# Mutations in a minibinder against an Lrp/AsnC family regulator

A helical methionine, contacted by both a helix and a strand of the starting binder, marked the site on the target, an Lrp/AsnC family transcriptional regulator from Rhodobacterales. The 94-residue minibinder laid its first helix against the methionine's helix and paired its third strand with a target strand.

Target sequence: MPHTLDRIDAAILRVLQKDASLSQRDVAERVGLSQNACWRRIVRLKEAGIITGQTLRLDHDKIGLGLTVFVMLRTRDHSPEWLKTFRTTVLGIENIIDVFRIAGDYDYMLKIVAENMNDFDHIYQRLIAGAALETVTSCIAMEAIADRRDLPV

Starting binder sequence: SPVIYQLKISLQVNGGKKEVIQEEIREFESHGDFLTFIMGLLEKMKASLPKPEDYDFSLVMKSKGNKLDVVIKAIYKKDPSETIIITLHAKQVN

A model of the two together, with the target as the first chain:
Amino acid sequence: MPHTLDRIDAAILRVLQKDASLSQRDVAERVGLSQNACWRRIVRLKEAGIITGQTLRLDHDKIGLGLTVFVMLRTRDHSPEWLKTFRTTVLGIENIIDVFRIAGDYDYMLKIVAENMNDFDHIYQRLIAGAALETVTSCIAMEAIADRRDLPV
Amino acid sequence: SPVIYQLKISLQVNGGKKEVIQEEIREFESHGDFLTFIMGLLEKMKASLPKPEDYDFSLVMKSKGNKLDVVIKAIYKKDPSETIIITLHAKQVN
């Protein structure tokens, strides 16, 4: 279901999520607005923090990051001090591109991209040296069926 | 730097008997070389199949202390009871 955005805002977001390089004119034409009306809506969406920015999509294999590993972590230490150290450690490692605290049998889930298993090992060694962990479970991604799909609006 | 592991590798086909196929103490030039060896087991599993695209593969490594447990699976897409499972238990001894 779409969020509380009005129909026109949602249409603008759908167009921009497909191609943010479109001109203001092209976006306006696709959603049936004047350029000024479309521009004012986009500015408002940015000011509201709904549009947070834009960036490039890259091909993992072509830039040499063809190995993806999902890593689940357990820790015995749940103190604020441990969490501060953990946050510093994982946010300092560029190859760790997603970090989530989760519920269940694991405490955190990470998405790690690497060139190969040796590269992954270097990332892994930095992780375990930076924060005390009980167990580390690494699941190698065999196939990227879908990665970074558009958000439904 | 070199790492030495006690390795125990087991094979289980189609839910049958789990059999130890390799048990040894083995040295690797580095921890990364050991992980590369583990990836090699998956590639050998794929190479043993005439049509590997018909299988779903998984590789999961779980480390705790000086131990690493690895499970590599191939599951036939059309009949999930048709499986090949390689289990590796490794204990670092240096």

All structures and changes in binding described here were computed, not measured. Each mutant was compared with the template, the best binder up to that point.

## Lys64 to Ser

Mutating Lys64 to Ser was predicted to leave affinity essentially unchanged. Serine gave up a salt bridge to target Glu134 but also removed a positive charge near target Arg76, and these effects may have cancelled. The template kept lysine.

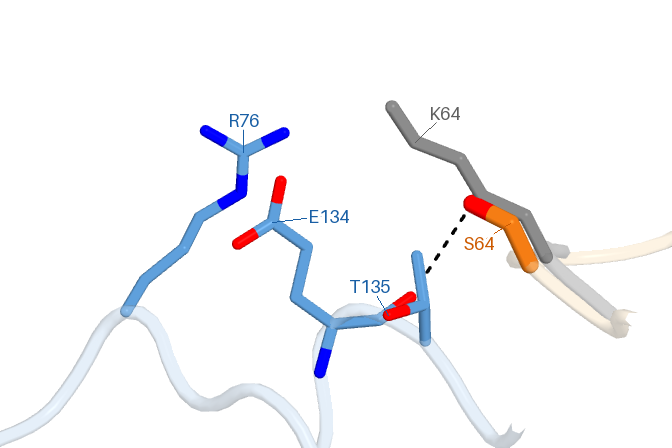
Lys64 to Ser, with the old side chain gray, the new one orange, and target Arg76, Glu134 and Thr135 blue. These views use one predicted model apiece and draw its polar contacts as dashes; some don't hold up in repeat predictions, and the text doesn't count them.

## Met39 to Tyr

Met39 to Tyr was predicted to stabilize the complex, and this mutant became the template. Both side chains reached from the first helix to target Met117, while binder His31 gained a hydrogen bond to target Gln125. The aromatic side chain may have fitted the methionine better.

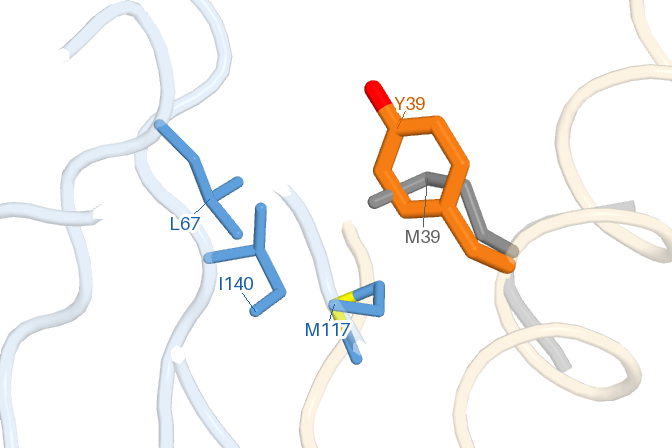
Met39 to Tyr, with target Leu67, Met117 and Ile140.

## Lys64 to Arg

No appreciable change in affinity was expected from Lys64 to Arg, which was not adopted. Arginine preserved both the salt bridge to target Glu134 and the likely repulsion from target Arg76.

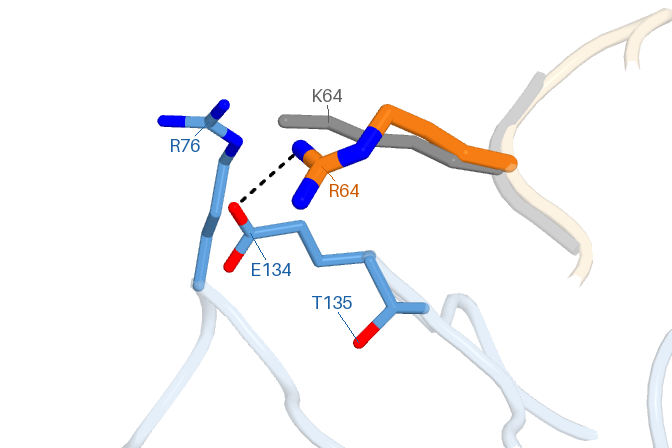
Lys64 to Arg, with target Arg76, Glu134 and Thr135.

## Tyr39 to Phe

Tyr39 to Phe was expected to reduce affinity, so tyrosine stayed. Either ring rested against target Met117. The comparison suggested a role for the tyrosine hydroxyl, although the contacts did not reveal one.

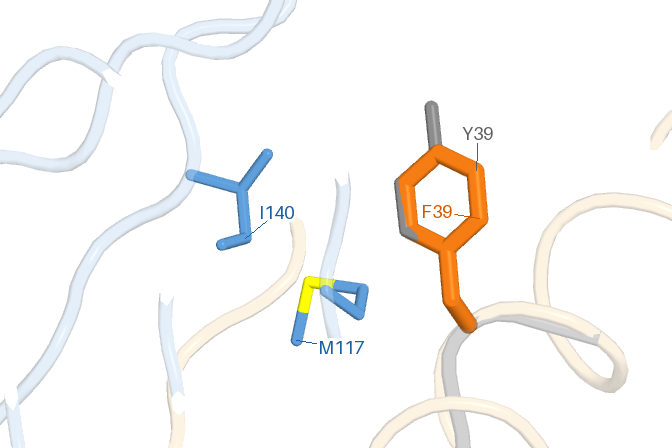
Tyr39 to Phe, with target Met117 and Ile140.

## Val60 to Asn

In the third strand, Val60 to Asn was predicted to destabilize the complex greatly and was discarded. Valine had sat against target Cys139, whereas asparagine only grazed it and neighboring Ser138. A polar amide probably suited this nonpolar contact poorly.

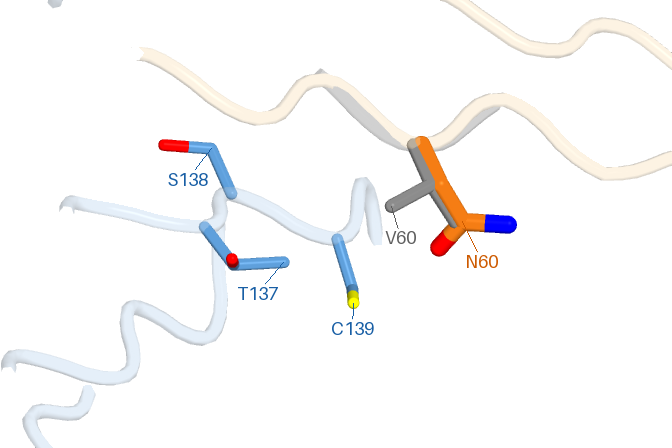
Val60 to Asn, with target Thr137, Ser138 and Cys139.

## Val60 to Ser

Reduced affinity was also expected for Val60 to Ser, though less severely, and valine remained. Serine maintained contact with target Cys139, and binder Lys64 settled against target Glu134. Valine's larger nonpolar surface and preference for strands may explain its advantage over both replacements.

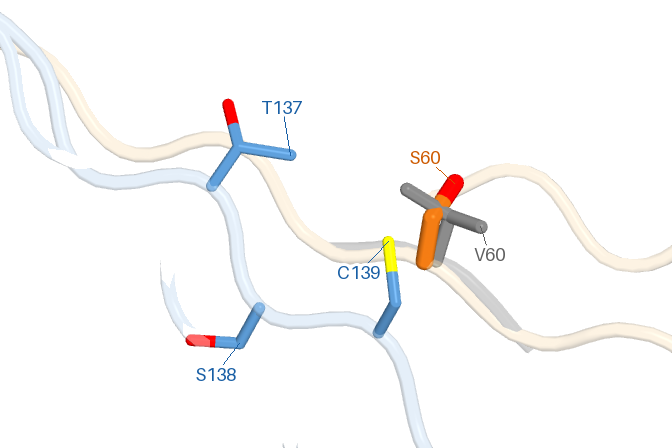
Val60 to Ser, with target Thr137, Ser138 and Cys139.

## Leu35 to Gly

Leu35 to Gly was expected to reduce affinity sharply and was dropped. Leucine had nestled against target Met117, Phe120 and Asp121, but glycine scarcely reached Met117. Binder His31 also shifted its contact from target Tyr124 to Gln125 and lost its hydrogen bonds to Asp121 and Gln125. Glycine probably left a cavity and loosened the helix.

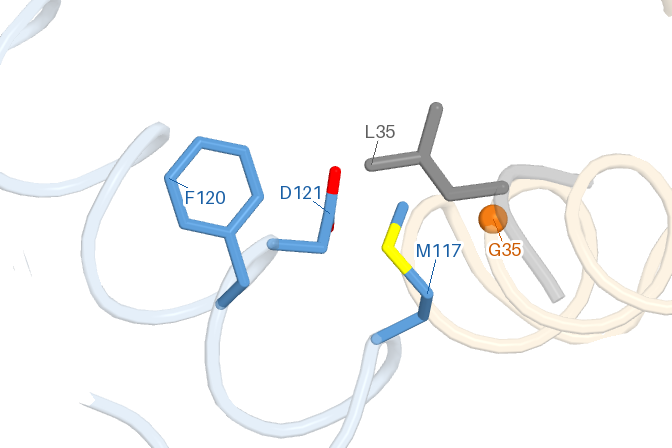
Leu35 to Gly, with target Met117, Phe120 and Asp121.

## Leu35 to Asp

Leu35 to Asp was predicted to destabilize the complex severely, leaving the template unchanged. The mutant could not be placed reliably on the target, so its contacts were unknown. A carboxylate would plausibly be unwelcome beside the target's nonpolar Met117 and Phe120 and acidic Asp121.

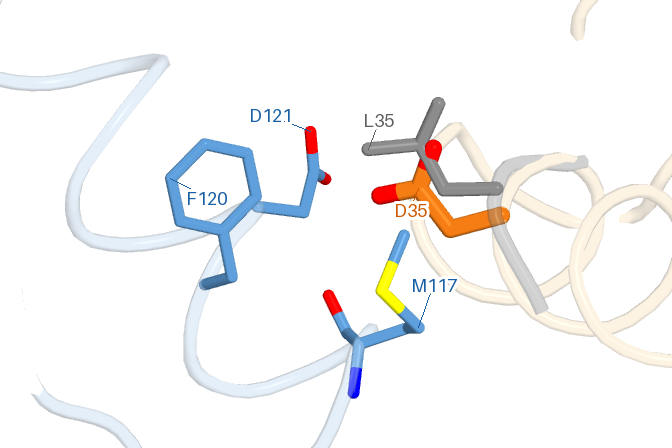
Leu35 to Asp, overlaid on the template's pose, with target Met117, Phe120 and Asp121.

## Thr36 to Ile

A large reduction in affinity was expected from Thr36 to Ile, and threonine was retained. Its hydrogen bond from the first helix to target Asn118 gave way to a marginal contact with Met117. Isoleucine lacks a hydroxyl and apparently offered little in exchange.

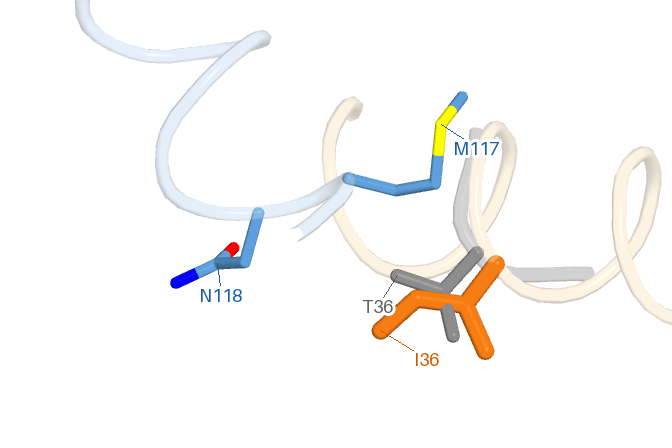
Thr36 to Ile, with target Met117 and Asn118.

## Gly32 to Thr and Lys64 to Glu

Together, Gly32 to Thr and Lys64 to Glu were predicted to destabilize the complex greatly, and neither was kept. In the template, the Gly32 backbone hydrogen-bonded to target Asp121 and Lys64 paired with target Glu134. The mutant yielded no dependable binding geometry. Threonine might have crowded the target helix, or glutamate repelled Glu134, but their effects could not be separated.

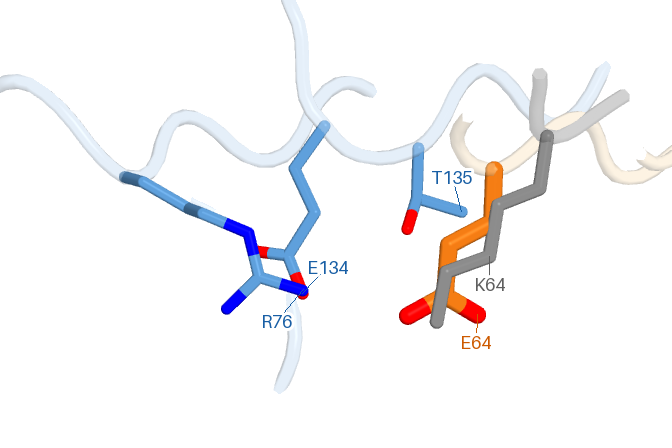
Lys64 to Glu, with target Arg76, Glu134 and Thr135.

## His31 to Asn and Val60 to Asn

Combining His31 to Asn with Val60 to Asn was expected to reduce affinity steeply, so the template stood. Asn31 kept histidine's hydrogen bond to target Asp121 but lost the contacts with Tyr124 and Gln125, while Asn60 again only skimmed the target strand. Because Val60 to Asn alone had caused a large predicted loss, the effect of Asn31 remained unclear.

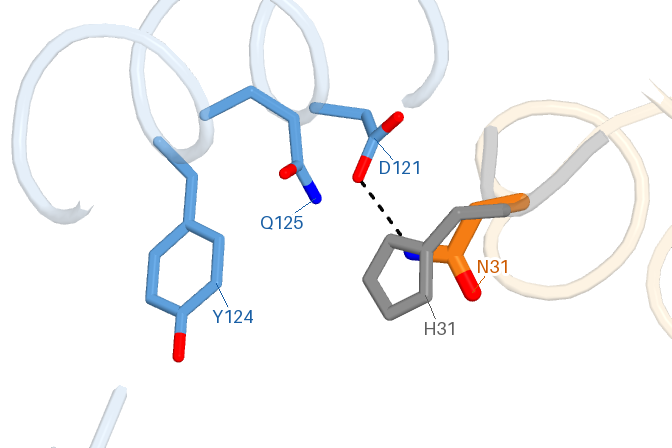
His31 to Asn, with target Asp121, Tyr124 and Gln125.

## Lys62 to Glu and Leu68 to Glu

The mutant carrying Lys62 to Glu and Leu68 to Glu was predicted to stabilize the complex and became the template. Position 62 lay against target Thr135 before and after, while position 68, in the fourth strand, had no persistent target contact in either form. Binder Lys64 gained packing against target Glu134, but hydrogen bonds from His31 to target Gln125 and from the Ser63 side chain to the target Val136 backbone disappeared. These changes did not readily explain the gain.

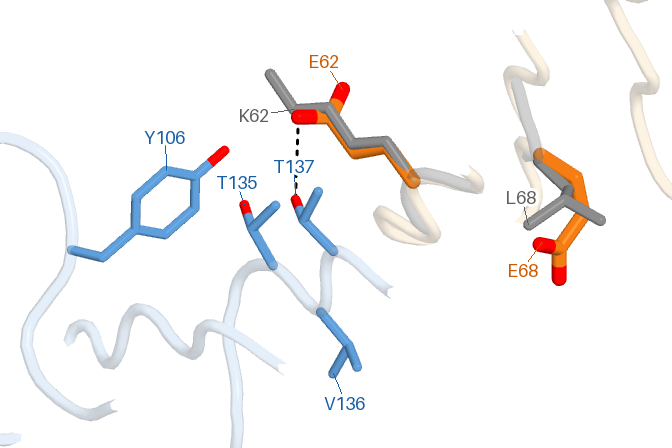
Lys62 to Glu and Leu68 to Glu, with target Tyr106, Thr135, Val136 and Thr137.

## Glu62 to Lys

Reverting Glu62 to Lys left predicted affinity about the same, and the template kept both glutamates. Either side chain touched target Thr135. This indifference to charge pointed to Glu68 as the likelier source of the preceding gain, perhaps through an indirect effect.

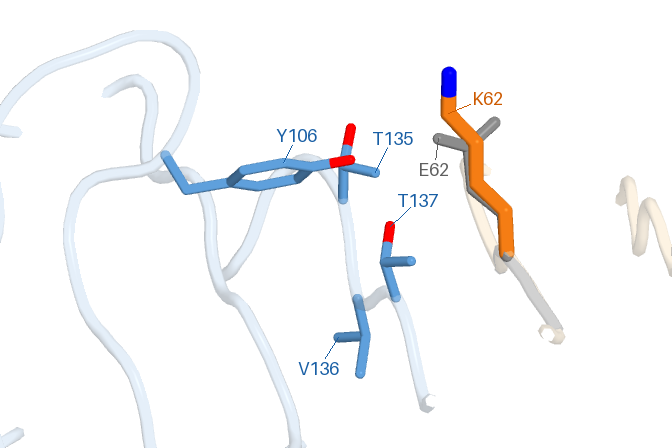
Glu62 to Lys, with target Tyr106, Thr135, Val136 and Thr137.

## His31 to Arg

His31 to Arg was expected to enhance affinity and was carried forward. Arginine retained the contacts with target Asp121 and Tyr124 and replaced the hydrogen bond to Asp121 with a salt bridge. The charge pairing presumably outweighed the loss of a hydrogen bond between binder Ser63 and target Tyr124.

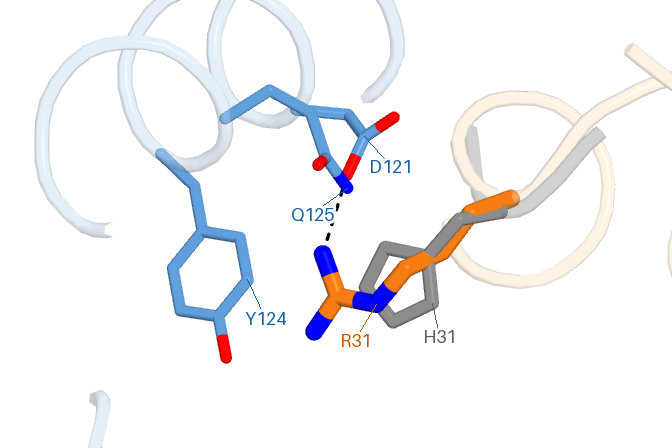
His31 to Arg, with target Asp121, Tyr124 and Gln125.

## Lys17 to Ile

Lys17 to Ile was predicted to be neutral for binding and was not retained. Neither side chain at this loop position engaged the target consistently, which probably explained the result.

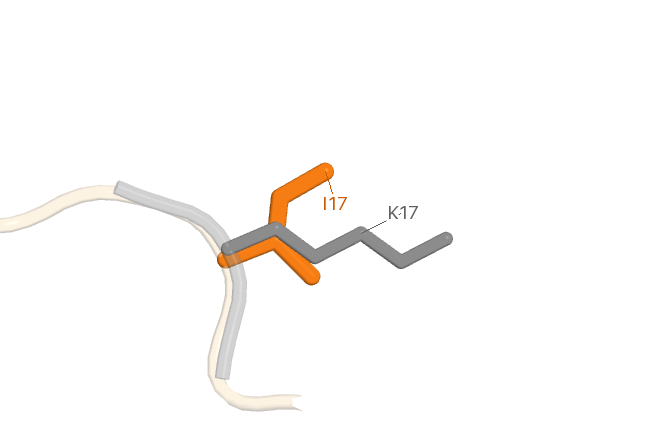
Lys17 to Ile, with no target residue near enough to be drawn.

## Leu35 to His

Strong destabilization of the complex was predicted for Leu35 to His, so leucine stayed. Histidine still contacted target Met117 and Asp121 and added a hydrogen bond to the latter. However, binder Arg31 lost its salt bridge to Asp121, and binder Thr36 its hydrogen bond to target Asn118. As with glycine and aspartate, the loss of leucine's nonpolar fit may have unsettled the surrounding interface.

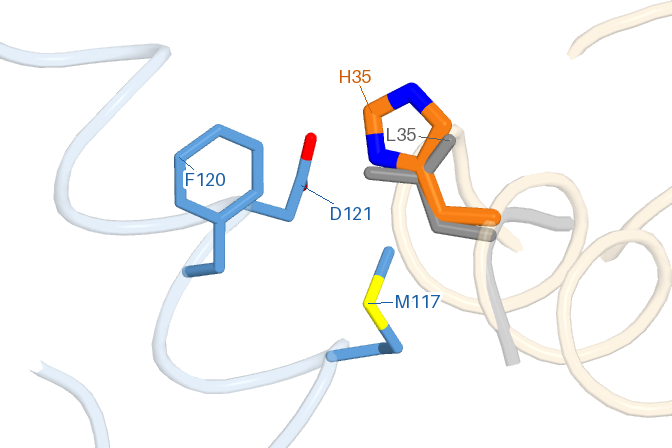
Leu35 to His, with target Met117, Phe120 and Asp121.

## The final design and the target's preferences

The best design combined His31 to Arg, Met39 to Tyr, Lys62 to Glu and Leu68 to Glu. Its interface was modelled with confidence, and the mutations together were expected to enhance affinity greatly over the starting binder.

Final binder sequence: SPVIYQLKISLQVNGGKKEVIQEEIREFESRGDFLTFIYGLLEKMKASLPKPEDYDFSLVMESKGNKEDVVIKAIYKKDPSETIIITLHAKQVN

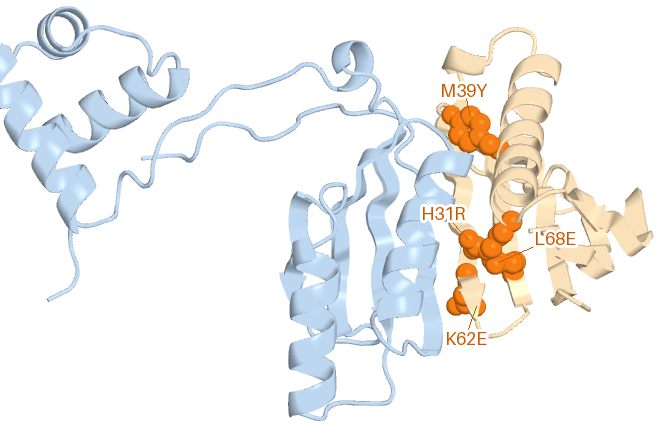
The final complex, with the target pale blue, the binder pale orange, and side chains that differ from the start as orange spheres.

Along the binder helix, the predictions favored nonpolar leucine at position 35 and tyrosine at 39, both against target Met117. Around them, they favored positively charged arginine at 31 for target Asp121 and hydrogen-bonding threonine at 36 for target Asn118. The Gly32 backbone also bonded to Asp121 and Leu42 met target Met142, although neither position was tested alone.

Along the binder strand, Leu59, Met61 and Ser63, none of them mutated, paired through their backbones with target Ile140, Ser138 and Val136, respectively. The predictions favored nonpolar valine at 60 against target Cys139, while tolerating lysine or glutamate at 62 and lysine, arginine or serine at 64. Glutamate at 68 appeared helpful from outside the interface. The predictions argued against glycine or polar residues at 35, polar residues at 60, losing the hydroxyl at 36 or 39, and combining threonine at 32 with glutamate at 64.